Q: How does a binder grip a surface that mixes charged side chains, greasy patches and backbone groups seeking hydrogen bonds? That is the problem posed by this target, a Bacillota member of the single-strand binding protein family, or possibly one domain of it.

The target is: MKLFMISGRIKDIRTRISATQRSFLNMHISSSDGASYEISISYEHVFDNRPLEVGDSVMAKGQIISHESEDASGEVHLSYEFIADHITRY

The starting nanobody is: QLQLVESGGGLVQPGGSLRLSCEASGFTNNIVITYWYRQAPGKQRELVAFISVDGITNYADSVKGRFTISRDNAKNTVYLQMNSLRPEDTAIYYCVTRARRGGTDYAYWGKGTPVTVSS

Computed backbone of the complex, before any changes:
Amino acid sequence: MKLFMISGRIKDIRTRISATQRSFLNMHISSSDGASYEISISYEHVFDNRPLEVGDSVMAKGQIISHESEDASGEVHLSYEFIADHITRY
Amino acid sequence: QLQLVESGGGLVQPGGSLRLSCEASGFTNNIVITYWYRQAPGKQRELVAFISVDGITNYADSVKGRFTISRDNAKNTVYLQMNSLRPEDTAIYYCVTRARRGGTDYAYWGKGTPVTVSS
Repeated sequence: MKLFMISGRIKDIRTRISATQRSFLNMHISSSDGASYEISISYEHVFDNRPLEVGDSVMAKGQIISHESEDASGEVHLSYEFIADHITRY
Repeated sequence: QLQLVESGGGLVQPGGSLRLSCEASGFTNNIVITYWYRQAPGKQRELVAFISVDGITNYADSVKGRFTISRDNAKNTVYLQMNSLRPEDTAIYYCVTRARRGGTDYAYWGKGTPVTVSS
């Protein structure tokens, strides 16, 4: 199990509907060291008096989920997602 | 000038029905998704239902089978039909719409419409 905790400023937000018909916010967060991270959070985990917006300073934590797929030649491919289960605004 | 206006709230007896409306004005084919949230006194705001621009819907478990979200594109209005209302459905109901501008989705809030379910 890989965990993350990332803080920074939200640069953009896109809504995504998953195959199981759940709503996610996909967002890019820019940290003070110049790194950028793409983070997803389900709307079920955003329990604020206002929705997240571009320009918000946030700290996000959750799990890094790895995905393996095998192509027709038998080659395995890895990809990673940052899935937040908690986000806090400053 | 972008606005969301909720209406249709009020006082109703348990087992009754209400239909909430969320009328959007100033939006031009850039709405991505509309949510209904509710907040009871002293409680956190919770998601009730959503409807995407493509017509995909979802509901909180607590309202599934009793509430129906729908949209009338000609009127730019989203509805929440609330049937079999219970006292625990008492809350202020807010519509929240995300609309895309410049490649990002911005949230717009309604003022809220109060619903009271009481004998």

A: Every structure and change in binding here comes from a computational assessment of predicted interfaces, not from measurement. Numbering runs sequentially along each chain, without an antibody scheme. Each variant is compared with the parent sequence, meaning the best binder so far.

Q: The binder's Asp105, in CDR3, pairs backbones with target Ile13, rests against Arg14, and hydrogen-bonds to Thr15's backbone and side chain. Is Asp105Asn an upgrade?

A: No, it's a large predicted downgrade, with no dependable bound structure. Asparagine is similar in shape but neutral, so the negative charge may be offsetting repulsion between target Arg14 and the binder's nearby Arg100.

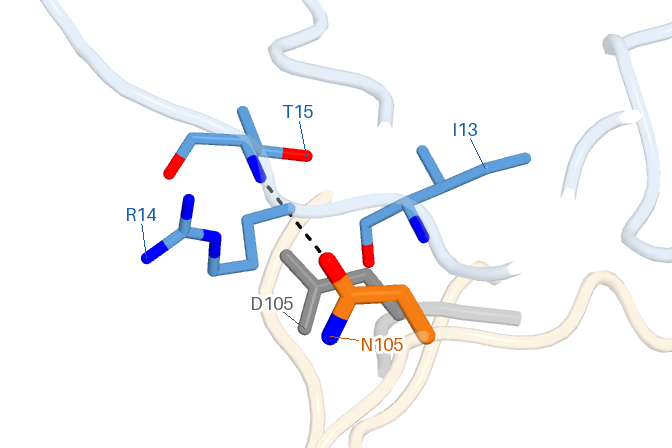
Asp105Asn, with the old side chain gray, the new one orange, and target Ile13, Arg14 and Thr15 blue. In every panel, a dashed line is a polar contact in that particular model; some don't hold up in repeat predictions, and the text doesn't count them.

Q: Binder Thr104 touches target Asp12 and Val54 and hydrogen-bonds to Ile13's backbone. How does Thr104Ser alter recognition?

A: Predicted recognition is essentially unchanged, so the parent sequence stays. Serine keeps the hydrogen bond and the Asp12 contact, while binder Tyr106 takes over at Val54, perhaps making up for the missing methyl group.

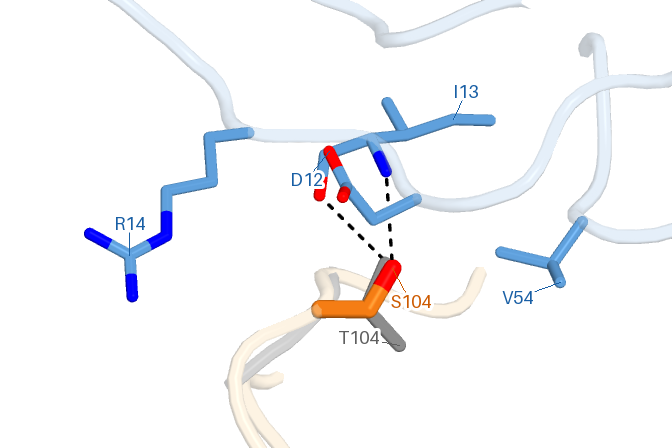
Thr104Ser beside target Asp12, Ile13, Arg14 and Val54.

Q: In CDR1, Tyr35 hydrogen-bonds to target Ser23 and lies against it and Tyr43. Will Tyr35Met, together with Asp105Thr, let the binder engage more strongly?

A: No, far less strongly in the prediction, and no clear placement emerges. Losing either the phenol ring or the negative charge could be responsible.

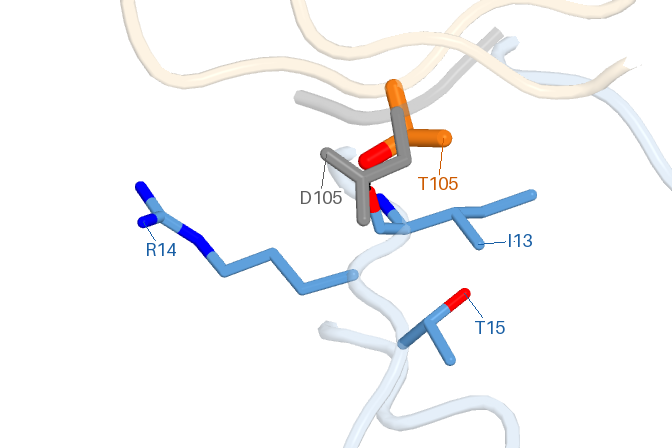
Asp105Thr beside target Ile13, Arg14 and Thr15.

Q: Thr57 in CDR2 only grazes target Gln21. How would you describe the impact of Thr57Ser combined with Thr104Ser?

A: Positive, most likely: predicted binding improves, and this becomes the parent sequence. Ser57 still grazes Gln21, and Ser104 just brushes target Lys11, Asp12, Ile13 and Val54. Binder Tyr106 gains target Val54, while binder Val32 leaves target Thr15. Thr104Ser alone is neutral, which points to Ser57 or the combination, but the contacts don't explain the gain.

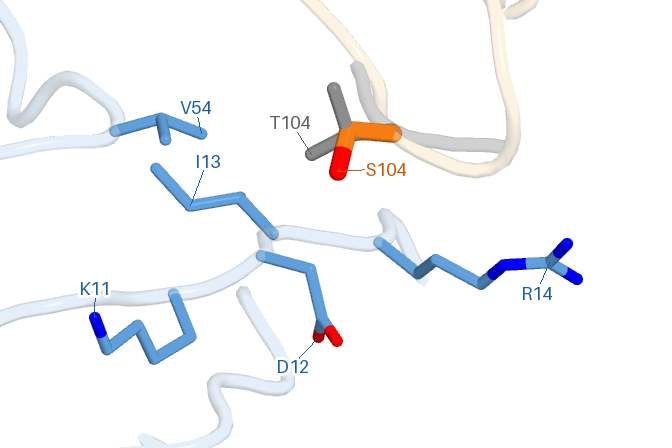
Thr104Ser among target Lys11, Asp12, Ile13, Arg14 and Val54.

Q: Arg100 in CDR3 sits against target Arg14, positive beside positive. What consequence does Arg100Leu have when paired with Tyr35Ile?

A: Predicted binding becomes much weaker, without a reliable arrangement of the complex. Any relief from repulsion may be outweighed by losing the tyrosine, though this variant cannot separate the two effects.

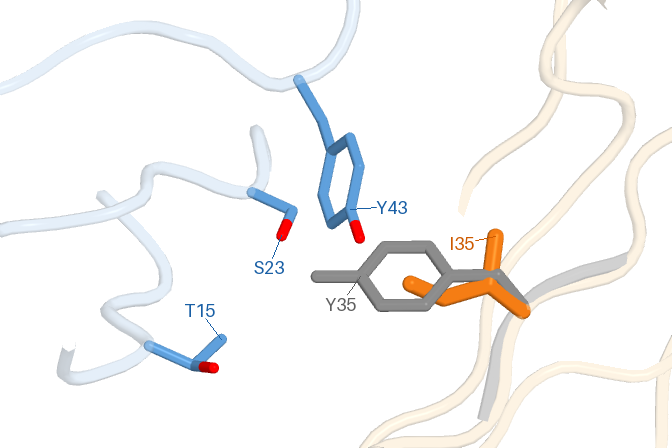
Tyr35Ile, laid onto the earlier design's pose, with target Thr15, Ser23 and Tyr43.

Q: Ser52 in CDR2 skims target Ile17. Arg98 in CDR3 contacts target Leu25 and hydrogen-bonds to Tyr43 and Leu52's backbone. Is Ser52Asp with Arg98Asn an upgrade?

A: No, it's a steep computed downgrade, and the binder's position is uncertain. Asparagine may be too short to reach arginine's partners, or aspartate may sit poorly near a hydrophobic isoleucine.

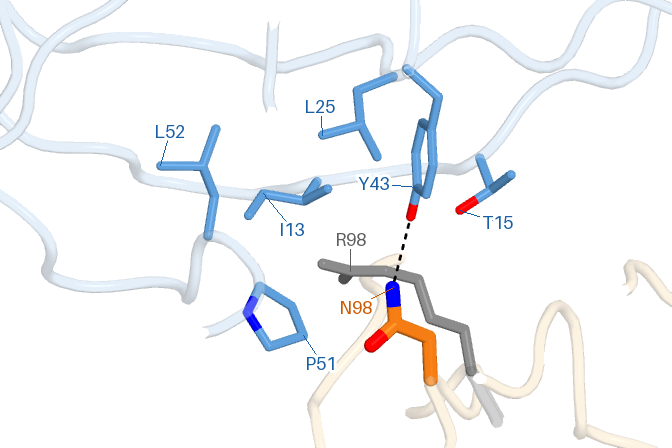
Arg98Asn with target Ile13, Thr15, Leu25, Tyr43, Pro51 and Leu52.

Q: Binder Ser104 lightly touches target Lys11, Asp12, Ile13 and Val54. How does Ser104Lys alter recognition?

A: Modelled recognition worsens sharply, leaving no trustworthy contacts. Both serine and threonine fit here, so lysine may be too long, or be repelled by target Lys11 despite the neighbouring Asp12.

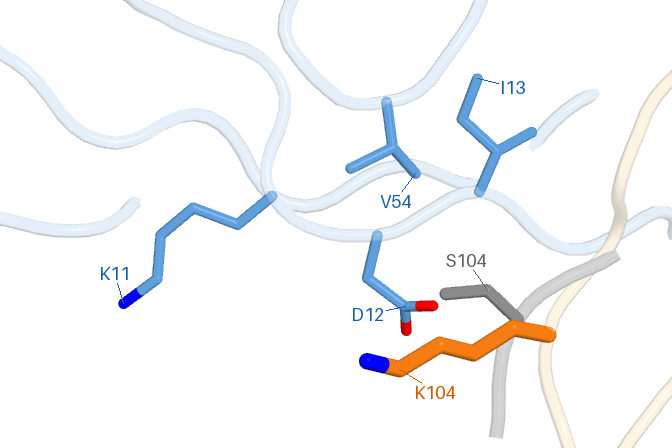
Ser104Lys near target Lys11, Asp12, Ile13 and Val54.

Q: Phe50 in CDR2 presses against target Ile17, Arg22 and Ser23, and Ala107 in CDR3 against target Pro51. Will Phe50Glu with Ala107Asp let the binder engage more strongly?

A: No, it is expected to engage far less strongly, with no settled binding mode. Both replacements put carboxylates where nonpolar groups make contact, and stripping water from them is probably costly.

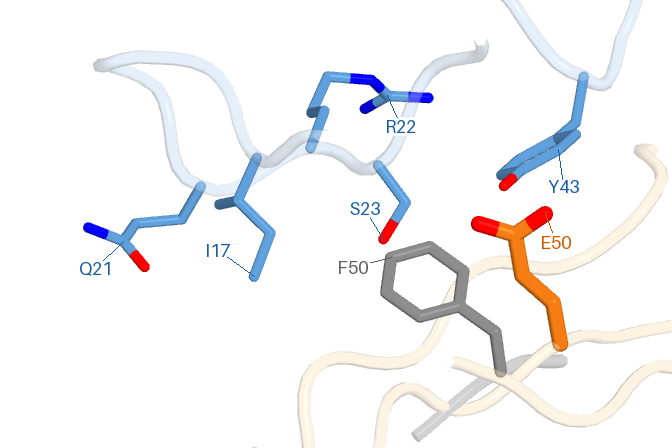
Phe50Glu with target Ile17, Gln21, Arg22, Ser23 and Tyr43.

Q: What is the impact of Ala107Gly, which removes the methyl group touching target Pro51?

A: Negligible, most likely, according to the model, so alanine stays. Glycine makes only glancing contact with target Pro51 and Glu53, suggesting that the methyl contributes little.

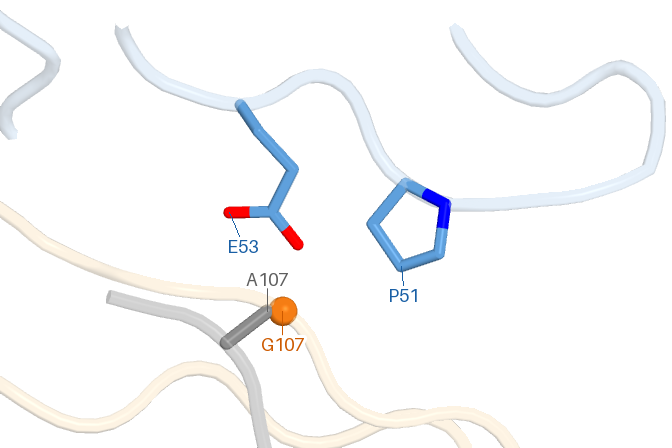
Ala107Gly beside target Pro51 and Glu53.

Q: Tyr35Phe removes just the hydroxyl that bonds to target Ser23. What consequence does that have?

A: Predicted binding becomes weaker. Phe35 still meets target Tyr43 but loses Ser23, and the binder's framework Tyr37 also parts from Tyr43. The hydroxyl seems to help seat this face of the nanobody.

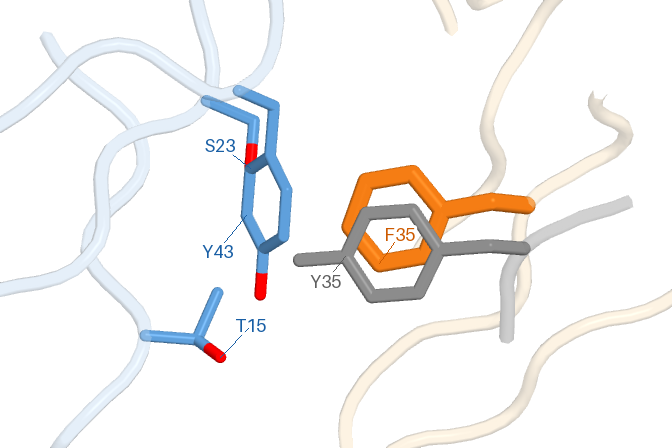
Tyr35Phe beside target Thr15, Ser23 and Tyr43.

Q: Asn58 in CDR2 hydrogen-bonds to target Gln21's backbone. Is Asn58Thr an upgrade when joined by Asp105Glu, beside target Arg14?

A: No, it's a predicted sideways move and isn't kept. Glu105 preserves the hydrogen bonds to target Ile13 and Thr15, while Thr58 loses Gln21 and grazes target Phe47. The binder shifts: its Val32 meets target Thr15, its Ile33 moves from Thr15 to target Tyr43, and its Tyr35 trades the Ser23 bond and Tyr43 contact for target Pro51. The retained charge and new packing may balance the losses.

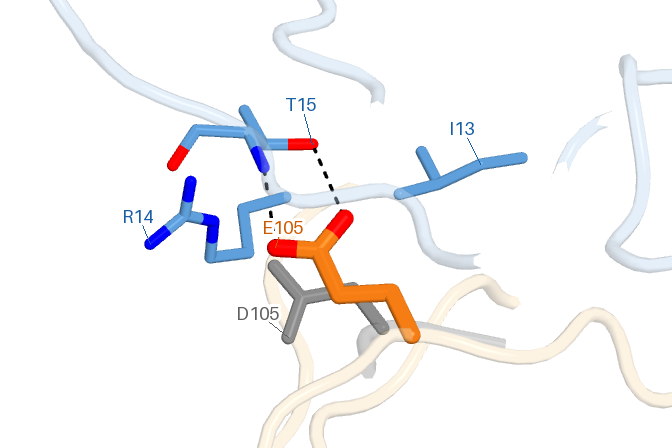
Asp105Glu with target Ile13, Arg14 and Thr15.

Q: How does Asp105Gly alter recognition, given the aspartate's contacts along target Ile13, Arg14 and Thr15?

A: Computed recognition worsens greatly, and no convincing complex appears. Glycine could still pair backbones in principle, but it lacks the charge and side-chain hydrogen bonding, and may loosen the loop.

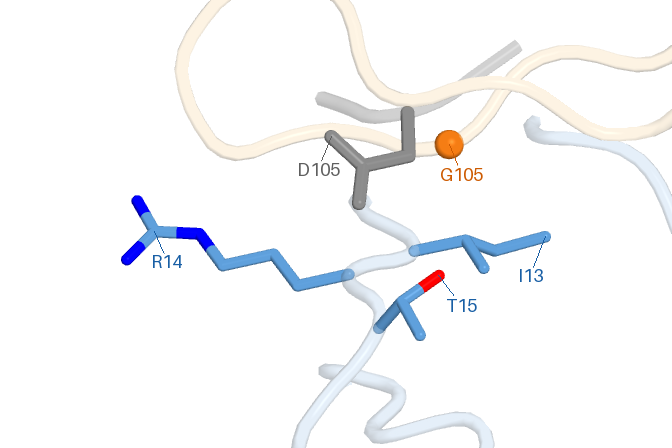
Asp105Gly with target Ile13, Arg14 and Thr15.

Q: Binder Tyr106 leans on target Val54. Will Tyr106Arg with Asp105Gln make the binder engage more strongly?

A: No, much less strongly by prediction, with its placement unresolved. The pair removes a negative charge and adds a positive one to a loop already carrying Arg100 beside target Arg14. Repulsion is plausible, as is lost packing at Val54.

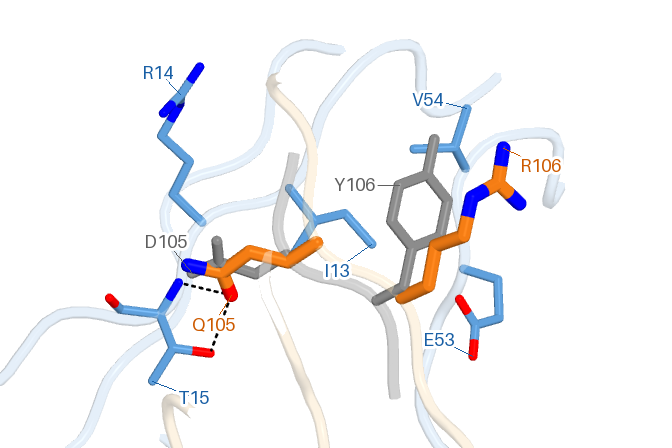
Asp105Gln and Tyr106Arg with target Ile13, Arg14, Thr15, Glu53 and Val54.

Q: Binder Arg98 reaches target Leu25, Tyr43 and Leu52. How would you describe the impact of Arg98Tyr?

A: Positive, most likely: modelled binding improves, making this the parent sequence. Tyrosine gives up the hydrogen bond to Tyr43, keeps one to Leu52's backbone, and nestles against target Thr15, Leu25 and Tyr43. Binder Val96 and Trp109 gain contacts with target Pro51 and Glu53, respectively. A ring with a polar tip probably fills this largely hydrophobic spot better than a flexible, charged chain.

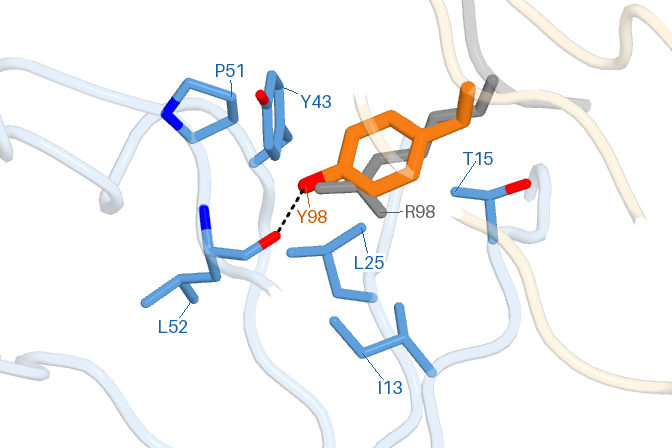
Arg98Tyr among target Ile13, Thr15, Leu25, Tyr43, Pro51 and Leu52.

Q: What consequence does Tyr35Leu have, replacing the ring that meets target Ser23 and Tyr43?

A: Predicted binding becomes far weaker. Leucine keeps Tyr43 but loses Ser23. Binder Ile33 and Phe50 also leave target Ile17, and binder Gln44 leaves target Phe47. Hydrophobicity alone seems insufficient, and the flat ring may support the surrounding contacts.

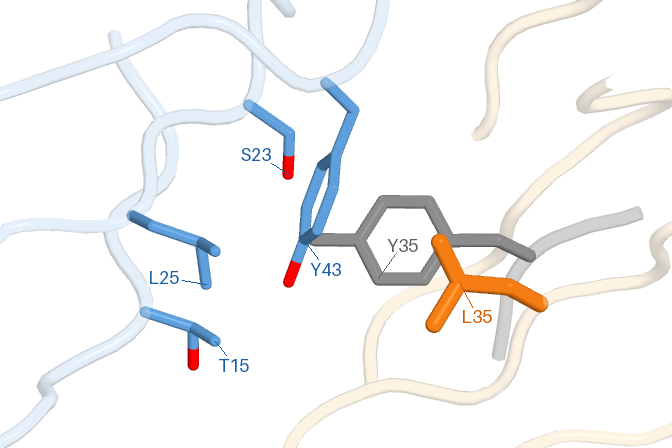
Tyr35Leu with target Thr15, Ser23, Leu25 and Tyr43.

Q: Gly103 in CDR3 just brushes target Arg14. Is Gly103Lys an upgrade when combined with Tyr35Val?

A: No, it's a large predicted downgrade. Val35 holds only target Tyr43, and Lys103 skims target Ile13 and Arg14. Binder Ile33 and Arg45 gain interactions, but binder Asn58 and Tyr98 lose their hydrogen bonds to the target backbone, and binder Val96 leaves target Pro51. The missing tyrosine is a likely cause, though added positive charge near Arg14 may contribute.

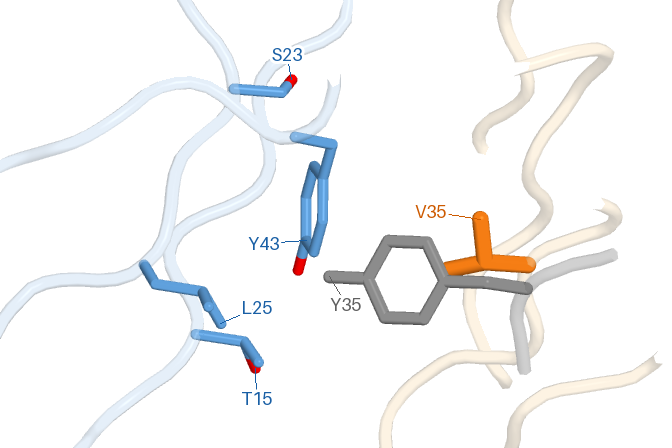
Tyr35Val with target Thr15, Ser23, Leu25 and Tyr43.

Q: Binder Ala107 rests on target Pro51. How does Ala107Pro alter recognition?

A: Predicted recognition improves, and proline joins the parent sequence. It keeps Pro51 and adds target Glu53. Its ring offers more surface than alanine or glycine, and may also steady CDR3 in a suitable shape.

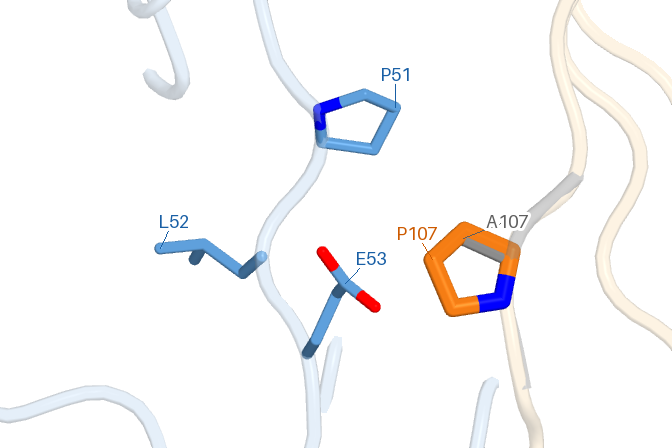
Ala107Pro beside target Pro51, Leu52 and Glu53.

Q: Binder Arg100 and Asp105 both touch target Arg14. Will Arg100Ser with Asp105Gln let the binder engage more strongly?

A: No, about as strongly in the model, so the parent sequence stands. Ser100 makes no lasting contact, while Gln105 preserves the hydrogen bonds to target Ile13 and Thr15. The binder shifts, its Val32 replacing its Ile33 against target Thr15 and Ile17, and its Tyr35 exchanging the Ser23 bond for contact with target Pro51. A neutral residue at 105 may be tolerable once Arg100's charge is also gone, though the parent sequence has changed since the earlier neutral replacements.

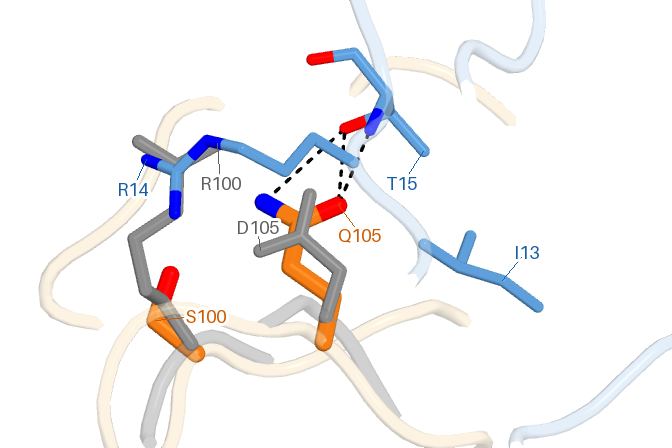
Asp105Gln and Arg100Ser with target Ile13, Arg14 and Thr15.

Q: Which design comes out best overall?

A: The one carrying Thr57Ser, Arg98Tyr, Thr104Ser and Ala107Pro. It is predicted to bind far better than the starting nanobody, with a confidently modelled interface.

Its sequence is: QLQLVESGGGLVQPGGSLRLSCEASGFTNNIVITYWYRQAPGKQRELVAFISVDGISNYADSVKGRFTISRDNAKNTVYLQMNSLRPEDTAIYYCVTYARRGGSDYPYWGKGTPVTVSS

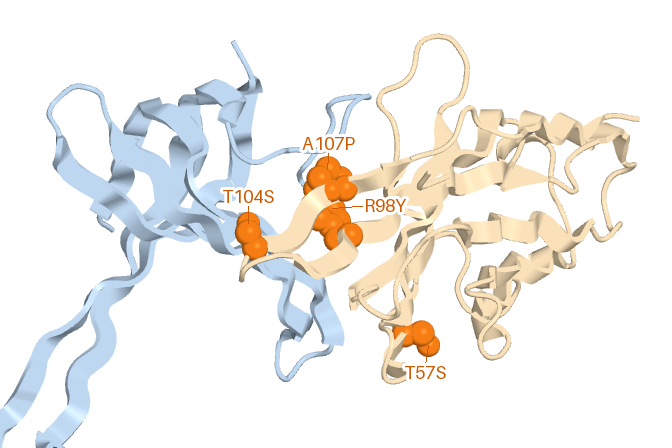
The whole final complex, with the target pale blue, the binder pale orange, and side chains that differ from the start as orange spheres.

Q: So what does this target want from a binder?

A: The predictions favor a CDR3 that hydrogen-bonds along the target's Ile13 to Thr15 strand. Binder position 105 appears to need an acidic side chain while Arg100 is present. Position 104 suits a small hydroxyl-bearing residue, with serine helping only alongside Ser57. Tyrosine at 98 combines packing against target Leu25 and Tyr43 with a hydrogen bond to the target backbone, and proline at 107 fits against target Pro51 and Glu53.

Outside CDR3, they favor keeping binder Tyr35, both ring and hydroxyl, although shifted arrangements manage without its bond to target Ser23. Binder Phe50 and the framework's Arg45 and Trp109 extend the interface, but their individual contributions are not isolated. The predictions argue against aliphatic residues at 35, lysine at 104, and neutralizing 105 on its own. They also disfavor acids at 50 and 107, and Asp52 with Asn98, though each of those is judged only as a pair.